# Side-chain replacements in a minibinder against molybdenum cofactor guanylyltransferase

The target was a bacterial molybdenum cofactor guanylyltransferase.

Target sequence: MNKISKKEISVVILAGGQGSRMGGKDKGLIKFRKLPLIAHVVNIVKPKVNRILISANRSLDEYSEYGEVISDDLTGFQGPLAGISKALKVCTSEYLLVLPCDSPLIDGELIDELILGLEKSKADICVAHDGSIMHATFALLRSNLQTSLEKFLDDGGRKMALWYRQHSLERINVSDKLEILTNLNSPEDLNI

Starting binder sequence: QMTIPEILAALAGARSSYAATSARYEEVKAVQQRVAAGEGVEGGDGEEARQRRYRELENEMIDYEDKMKDLQMKMAFLQWRLRQLLQ

Modelled complex:
Amino acid sequence: MNKISKKEISVVILAGGQGSRMGGKDKGLIKFRKLPLIAHVVNIVKPKVNRILISANRSLDEYSEYGEVISDDLTGFQGPLAGISKALKVCTSEYLLVLPCDSPLIDGELIDELILGLEKSKADICVAHDGSIMHATFALLRSNLQTSLEKFLDDGGRKMALWYRQHSLERINVSDKLEILTNLNSPEDLNI
Amino acid sequence: QMTIPEILAALAGARSSYAATSARYEEVKAVQQRVAAGEGVEGGDGEEARQRRYRELENEMIDYEDKMKDLQMKMAFLQWRLRQLLQ
């Protein structure tokens, strides 16, 4: 019965993770079909959320065109959970949507499925899953998980899937549309 | 831009790597299930050693899962590129 409204959702777009560089430039800023990769993601998510956070440790001025930039350098950790931890700390929304910056083919249906999955299950986390493997960078989290994540990181944990599995977890099946989650990883991929 | 023969070769390679990785994942999963059931553990500090072994296997399984995820996304993208070229 409790529908999740866009006013209750912030998104964090992960742009500062695993040091992905392409020609010395941050991957999220590389152009695909005339727009930076992150712009494709922002264009899809913008009508679905109230606040757009971008987790980045480089190119902060450039990323600020696409949303509110947050940096995780104060945590001393590496990886996507550090960005998520900072986003949970600064967001005032009841829900945090997690998306990567380099999956420009995602659509609004994916986001709607994550929202509906969390609504119906009342789980802590709803995540994309292909029947065999969790695609952890496509997830909707309750914002009250901040303390749990801080403890997990303090205990030396780094893997998103391990942290997610500590909580009530709902999965949405994306096996029929897995190509829309694709990270564009090479210059040739960008010329299509 | 990759040619159609290059895409097909990359798909075949990715499928082979996925199958090999999946098989190793299942082997580790079976070992972890036996460790969880207490198999192969006896006296001394065996429980602490068992917990360490369980966590080591869990981390290894996640590394295999990450590799399989990357291969699935690569295959999905290559199939998408092939469709674009055949239009």
């Amino acid at each position: 019965m409790n529908k999740i409204s866009k006013k209750e959702i912030s998104v964090v777009i992960l742009a500062g993770g695993q040091g992905s560089r392409m020609g010395g430039k941050d991957k999220g800023l590389i152009k695909f079909r005339k727009l930076p990769l992150i712009a494709h993601v922002v264009n899809i998510v913008k009508p679905k959320v109230n606040r757009i956070l971008i987790s980045a440790n480089r190119s902060l001025d450039e990323y600020s065109e696409y949303g509110e930039v947050i940096s995780d350098d104060l945590t001393g950790f590496q990886g996507p959970l550090a960005g998520i931890s900072k986003a949970l700390k600064v967001c005032t929304s009841e829900y945090l949507l997690v998306l990567p910056c380099d999956s420009p083919l995602i659509d609004g249906e994916l986001i709607d499925e994550l929202i509906l999955g969390l609504e119906k299950s009342k789980a802590d986390i709803c995540v994309a899953h292909d029947g065999s493997i969790m695609h952890a960078t496509f997830a909707l989290l309750r914002s009250n998980l901040q303390t749990s994540l801080e403890k997990f990181l303090d205990d030396g944990g780094r893997k998103m899937a391990l942290w997610y599995r500590q909580h009530s977890l709902e999965r949405i099946n994306v096996s029929d549309k897995l190509e829309i989650l694709t990270n564009l990883n090479s210059p040739e991929d960008l010329n299509i | 831009q990759m040619t159609i023969p290059e895409i097909l070769a990359a798909l075949a390679g990715a499928r082979s790597s996925y199958a090999a990785t999946s098989a190793r994942y299942e082997e580790v999963k079976a070992v972890q299930q036996r460790v969880a059931a207490g198999e192969g553990v006896e006296g001394g500090d065996g429980e602490e050693a068992r917990q360490r072994r369980y966590r080591e296997l869990e981390n290894e399984m996640i590394d295999y899962e990450d590799k399989m995820k990357d291969l699935q996304m690569k295959m999905a993208f290559l199939q998408w590129r092939l469709r674009q070229l055949l239009q």

All structures and changes in binding described here were predicted by computation, and none was measured.

## 1. Tyr18Phe

The first step was Tyr18Phe, which removed the hydroxyl from a tyrosine in the binder's first helix that grazed target Ser132 and Ile133. The variant scored level with the start, which remained the working design. No reliable pose emerged for the phenylalanine variant, so its contacts could not explain the result.

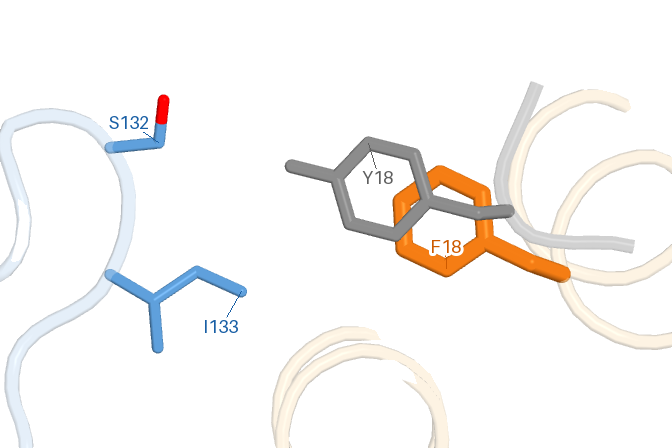
Tyr18Phe beside target Ser132 and Ile133, with the old side chain in gray, the new one in orange and target residues in blue. These views use one predicted model apiece and draw its polar contacts as dashes; a bond that most other predictions lack is treated as absent in the text.

## 2. Met73Ser

Met73Ser shortened a side chain in the binder's second helix that lay against target His135, Leu181 and Thr182. The replacement was predicted to be harmless but brought no gain, and it was not kept. Serine made only glancing contact with target Thr182 and Asn183, suggesting that methionine's bulk was dispensable here.

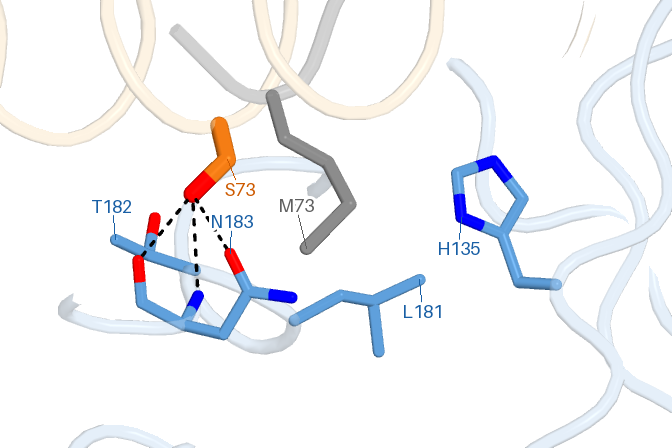
Met73Ser with target His135, Leu181, Thr182 and Asn183.

## 3. Glu58Leu

Earlier in the second helix, Glu58Leu replaced a glutamate resting on target Leu162. This variant came out ahead in the prediction and became the working design. Leucine kept the same partner, and a hydrocarbon side chain probably suited that nonpolar neighbour better than a carboxylate did. The gain came even though binder Met73 lost contact with target Thr182, and binder Phe77 with target Leu184.

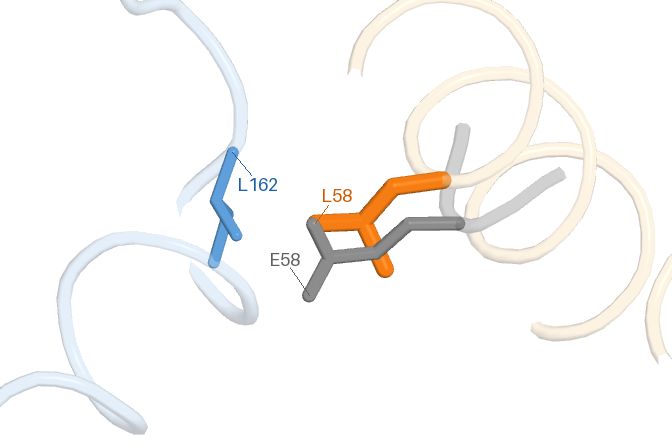
Glu58Leu next to target Leu162.

## 4. Asp63Val

Asp63Val put a branched, nonpolar residue where the binder had formed a salt bridge with target Lys159. The variant scored far below the working design and was discarded. It could not be placed on the target with any certainty. Valine cannot pair with a lysine's charge, so loss of the salt bridge was the likely cause.

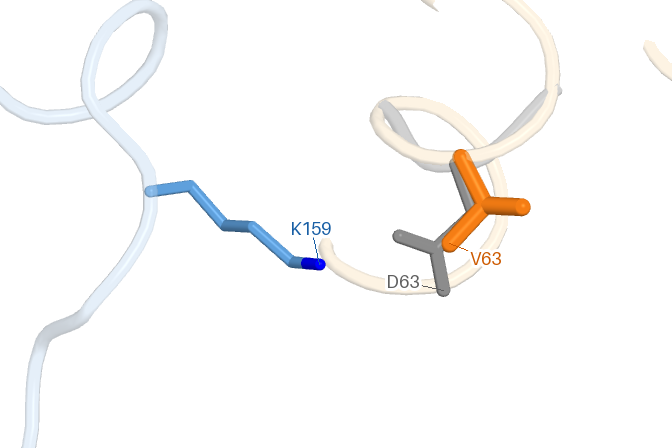
Asp63Val near target Lys159, with the variant superimposed on the earlier design's pose.

## 5. Ile62Leu

Binder Ile62 lay against target Lys159 and Leu162, and Ile62Leu moved its branch point without changing its size. The modelled interface deteriorated, so isoleucine stayed. Leucine touched the same residues, while binder Asp66 gained a salt bridge with target Lys159 and binder Met73 regained target Thr182. These contacts did not account for the decline, although a preference for isoleucine's shape was possible.

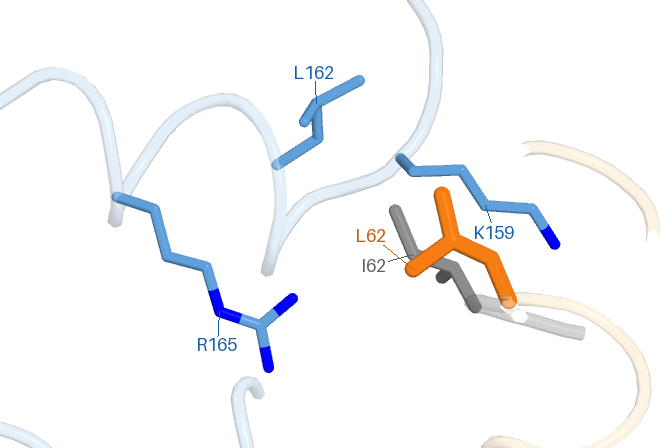
Ile62Leu among target Lys159, Leu162 and Arg165.

## 6. Ala76Ile

Ala76Ile enlarged a binder side chain whose methyl group met target Leu178. The variant underperformed the working design in silico and was set aside. Isoleucine touched target Leu178 and Glu179, and contacts appeared elsewhere, including a hydrogen bond from binder Gln72 to target Asp130. The added contacts did not explain the loss, but a bulky residue may have disturbed the seating of the helix.

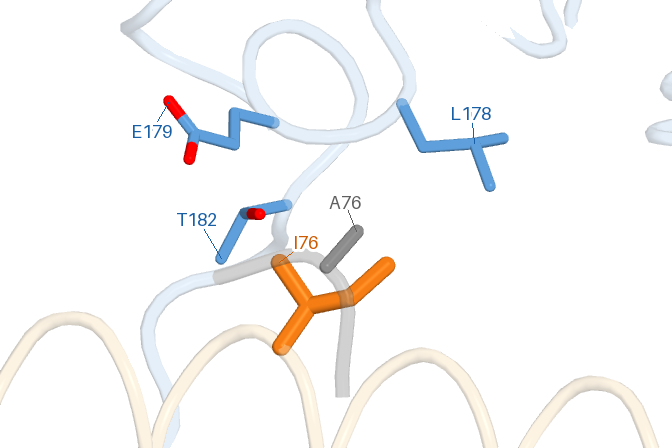
Ala76Ile with target Leu178, Glu179 and Thr182.

## 7. Glu65His

Glu65His exchanged the binder's salt-bridge partner for target Arg165 with a mostly neutral ring. The replacement was predicted to be very harmful, and glutamate was retained. Modelling gave no dependable bound arrangement for the variant. Histidine presumably could not supply the negative charge that complemented the arginine.

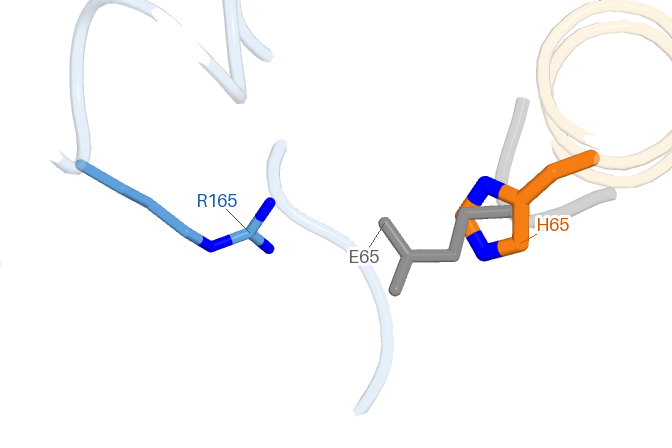
Glu65His and target Arg165.

## 8. Arg81Ser

Near the end of the second helix, Arg81Ser cut back a binder arginine that leaned on target Ile192. The variant came out behind in the prediction and was not carried forward. Serine scarcely reached that isoleucine, although binder Phe77 recovered its contact with target Leu184. Arginine's length, its charge or both may have been missed.

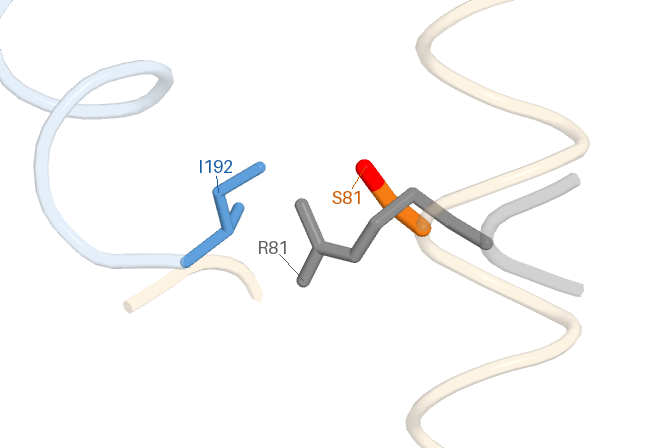
Arg81Ser beside target Ile192.

## 9. Lys69Ser

Lys69Ser shortened a binder lysine that lay across target Ile133 and His135. The modelled interface improved greatly, and the replacement joined Glu58Leu in the working design. Serine formed a hydrogen bond with target His135. Binder Met73 traded its contact with that histidine for target Thr182, and binder Lys74 gained a salt bridge with target Asp189. A compact hydroxyl probably suited the histidine better than a long, charged chain, and it may have let the neighbouring helical turns settle more favorably.

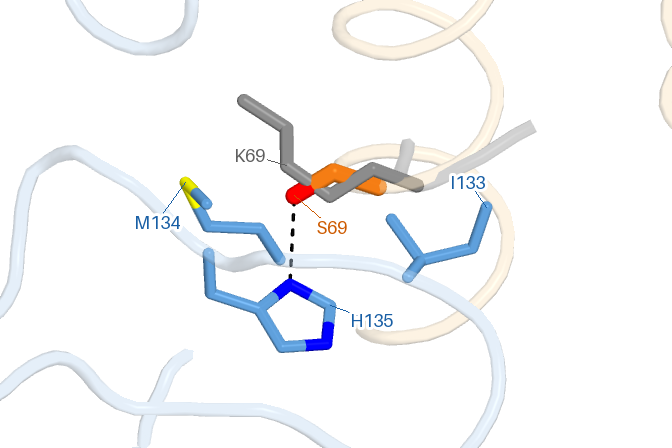
Lys69Ser with target Ile133, Met134 and His135.

## 10. Met73Gln

Binder Met73 now touched target Leu178, Leu181 and Thr182, and Met73Gln substituted a polar side chain of similar length. The prediction was essentially unchanged, so methionine remained. Glutamine rested against target His135, Leu181 and Thr182 and hydrogen-bonded to the histidine. That bond may have just offset the cost of taking an amide out of water. As with serine earlier, the position appeared tolerant of an uncharged polar residue.

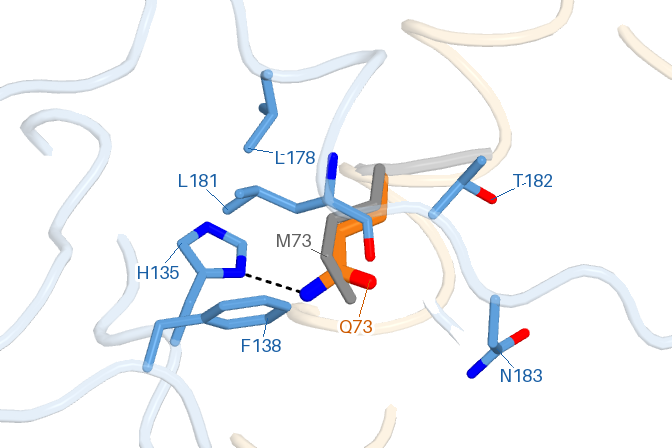
Met73Gln amid target His135, Phe138, Leu178, Leu181, Thr182 and Asn183.

## 11. Ala76Ser

Ala76Ser added a hydroxyl to the binder alanine, which at this stage contacted target Leu178 and Glu179. The variant scored below the working design and was dropped. Serine preserved those contacts and hydrogen-bonded to both the backbone and the side chain of the glutamate. The new bonds perhaps failed to repay the cost of desolvating a hydroxyl and fitting it into a tight space.

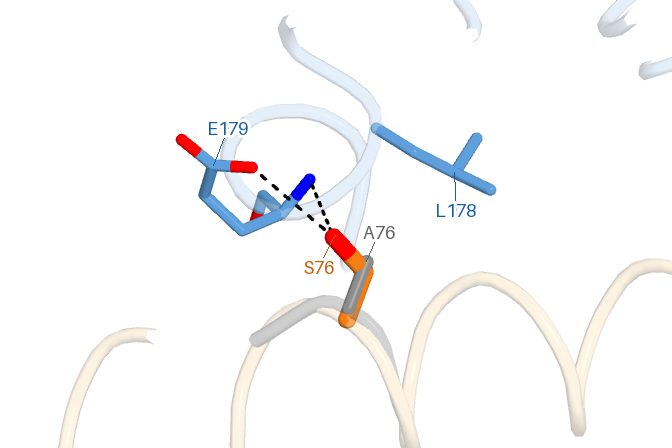
Ala76Ser against target Leu178 and Glu179.

## 12. Glu65Asp

Glu65Asp kept the charge of the binder residue paired with target Arg165 but shortened it by a methylene group. This replacement was predicted to be harmful and was not adopted. Aspartate only brushed target Ile133 and Arg165, with no salt bridge, while binder Met73 regained target His135. Together with the histidine variant, this suggested that the position needed both a negative charge and enough reach to deliver it.

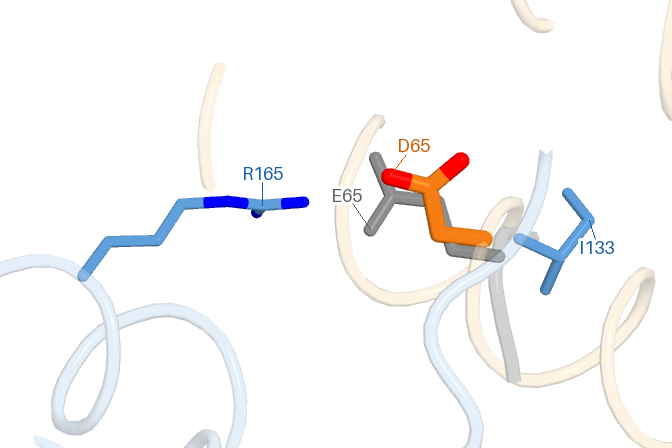
Glu65Asp with target Ile133 and Arg165.

## 13. Arg81Ile

Arg81Ile placed a branched hydrocarbon where the binder's arginine met target Ile192. The working design outperformed this variant in silico and was retained. Isoleucine maintained the contact, and a backbone hydrogen bond appeared between binder Asn59 and target Lys159, but binder Met2 lost target Glu188 and binder Phe77 lost target Glu179. Since neither serine nor isoleucine matched arginine, a long, positive side chain may have suited the acidic end of the target chain, though no salt bridge from it was seen.

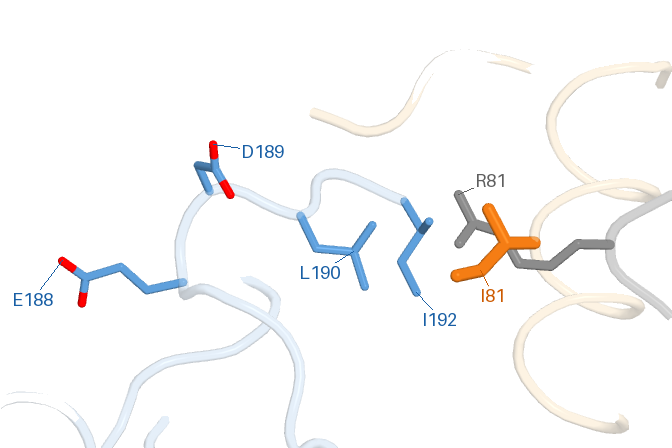
Arg81Ile near target Glu188, Asp189, Leu190 and Ile192.

## 14. Phe77Gln

The ring of binder Phe77 sat among target Leu105, Glu179, Thr182, Leu184 and Ile192, and Phe77Gln exchanged it for an amide. The modelled interface deteriorated sharply, and phenylalanine was kept. Glutamine touched target Thr182 and hydrogen-bonded to target Asp189 and the backbone of Asn183, but no longer met the leucines or the isoleucine. Polar bonds apparently could not substitute for an aromatic ring covering this hydrophobic patch.

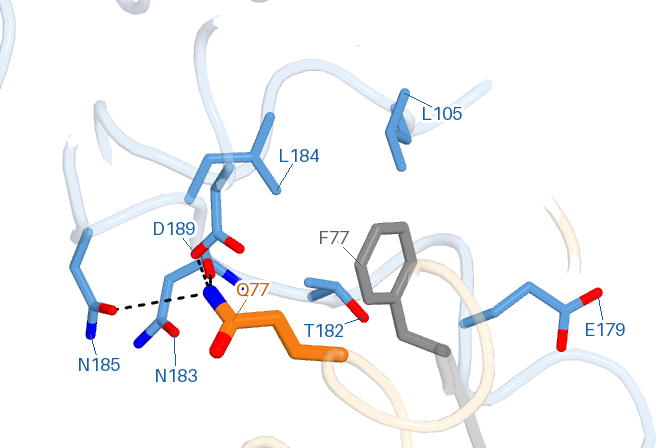
Phe77Gln with target residues including Leu105, Thr182, Asn183, Leu184 and Asp189.

## 15. Ala76Leu

Ala76Leu introduced a larger nonpolar side chain at the binder's contact with target Leu178 and Glu179. The variant came out far behind in the prediction and was rejected. Leucine touched only target Leu178. Binder Arg83 gained a salt bridge with target Glu179, but binder Lys74 lost its bridge to target Asp189, and binder Met73 and Phe77 each lost some packing. With isoleucine and serine also unfavorable, the simplest inference was that the helix approached too closely here to accept much more than a methyl group.

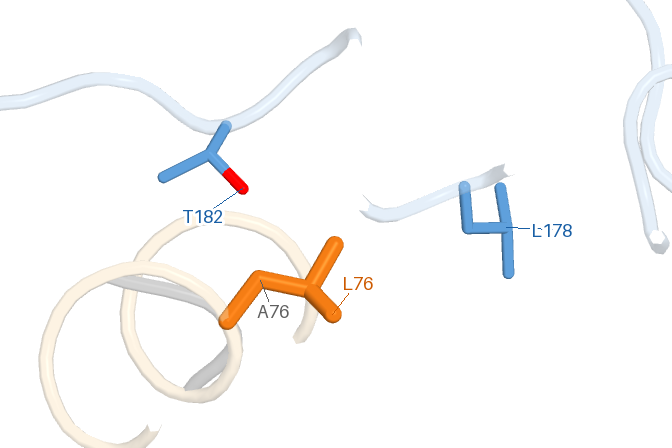
Ala76Leu beside target Leu178 and Thr182, with the old binder superimposed on the new pose.

## 16. Met73Asp

Met73Asp brought a negative charge to the binder site bordered by target Leu178, Leu181 and Thr182. It scored far below the working design, which stayed as it was. No trustworthy pose was obtained. Because serine and glutamine had been tolerated, the likely problem was the burial of a carboxylate beside nonpolar residues, more than small size or polarity as such.

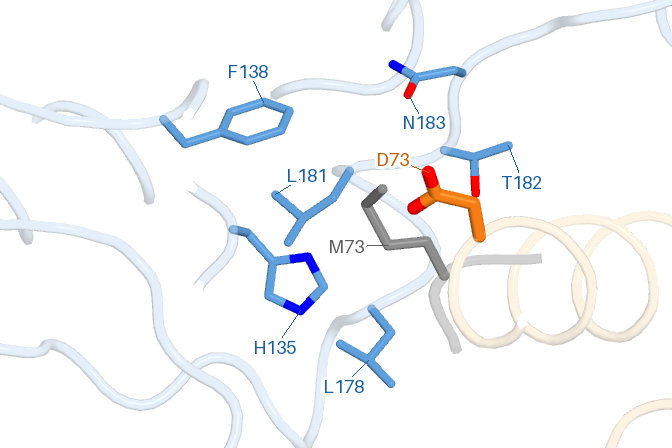
Met73Asp with target His135, Phe138, Leu178, Leu181, Thr182 and Asn183.

## 17. Gln72Arg

Gln72Arg lengthened and charged a binder residue that only skimmed target Asp130, Ile133, His135 and Leu178. The replacement was predicted to be helpful and entered the working design. Arginine lay against target Asp130 and Ile133 and formed a salt bridge with the aspartate, while binder Phe77 exchanged target Glu179 for Asp189. Reach and complementary charge probably turned a loose contact into a specific one.

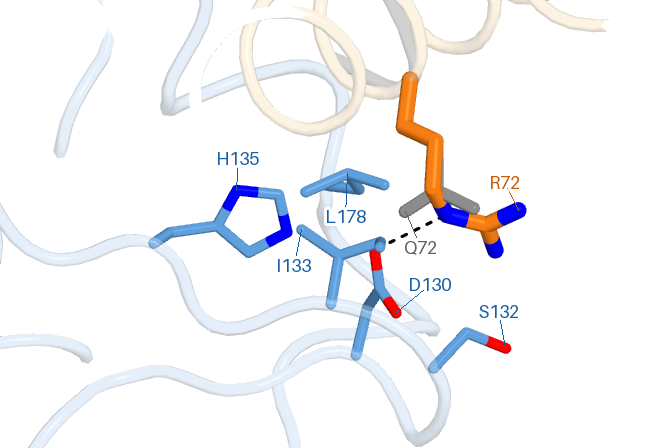
Gln72Arg among target Asp130, Ser132, Ile133, His135 and Leu178.

## 18. Gly40Ala

Gly40Ala added a methyl group to a binder loop residue with no persistent target contact. The variant came out neither ahead nor behind in the prediction, and glycine was kept. Alanine likewise made no lasting contact, consistent with a position outside the interface.

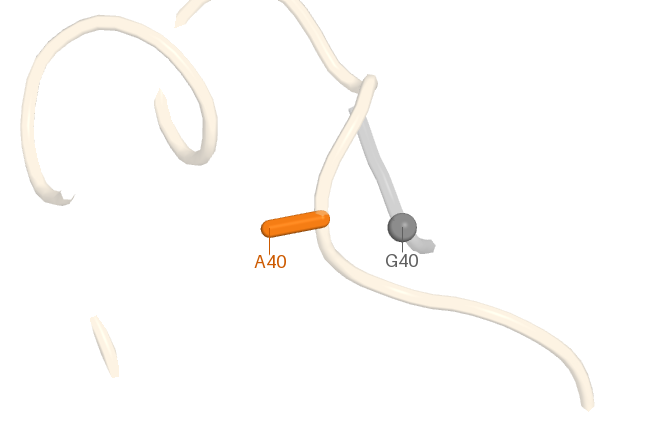
Gly40Ala, with no target residue near enough to be drawn.

## The resulting design and the target's preferences

The best design overall carried Glu58Leu/Lys69Ser/Gln72Arg. It scored far above the starting binder, and its interface was predicted with confidence.

Final binder sequence: QMTIPEILAALAGARSSYAATSARYEEVKAVQQRVAAGEGVEGGDGEEARQRRYRELLNEMIDYEDKMSDLRMKMAFLQWRLRQLLQ

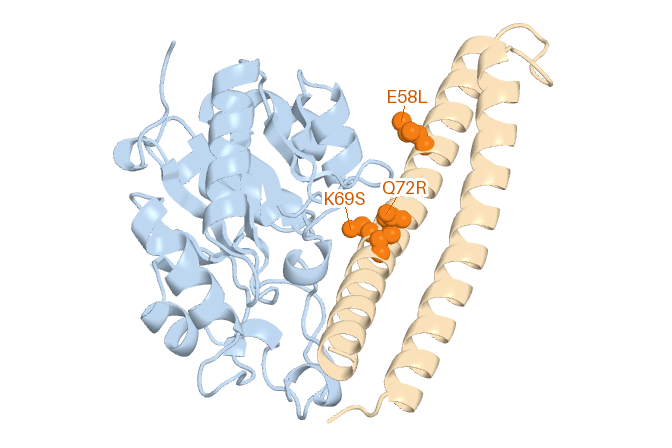
The whole final complex, with the target in pale blue, the binder in pale orange and the side chains that differ from the start as orange spheres.

The binder's second helix carried nearly all of the modelled interface. Along it, the predictions favored nonpolar residues opposite nonpolar surfaces: leucine at position 58 against target Leu162, isoleucine over leucine at 62, and phenylalanine at 77 on target Leu105, Leu184 and Ile192. They also favored complementary charges of sufficient reach, with binder Asp63 facing target Lys159, binder Glu65 facing target Arg165 and binder Arg72 facing target Asp130. Arginine was preferred at 81, beside target Ile192, for less certain reasons.

Small side chains were favored at binder position 69, where serine hydrogen-bonded to target His135, and at 76, where alanine outperformed every alternative tried. Position 73 accepted methionine, serine or glutamine. The predictions argued against aspartate there, against removing the acids at 63 and 65 or shortening the latter, against enlarging 76, and against trading the ring at 77 for an amide, even when new hydrogen bonds formed.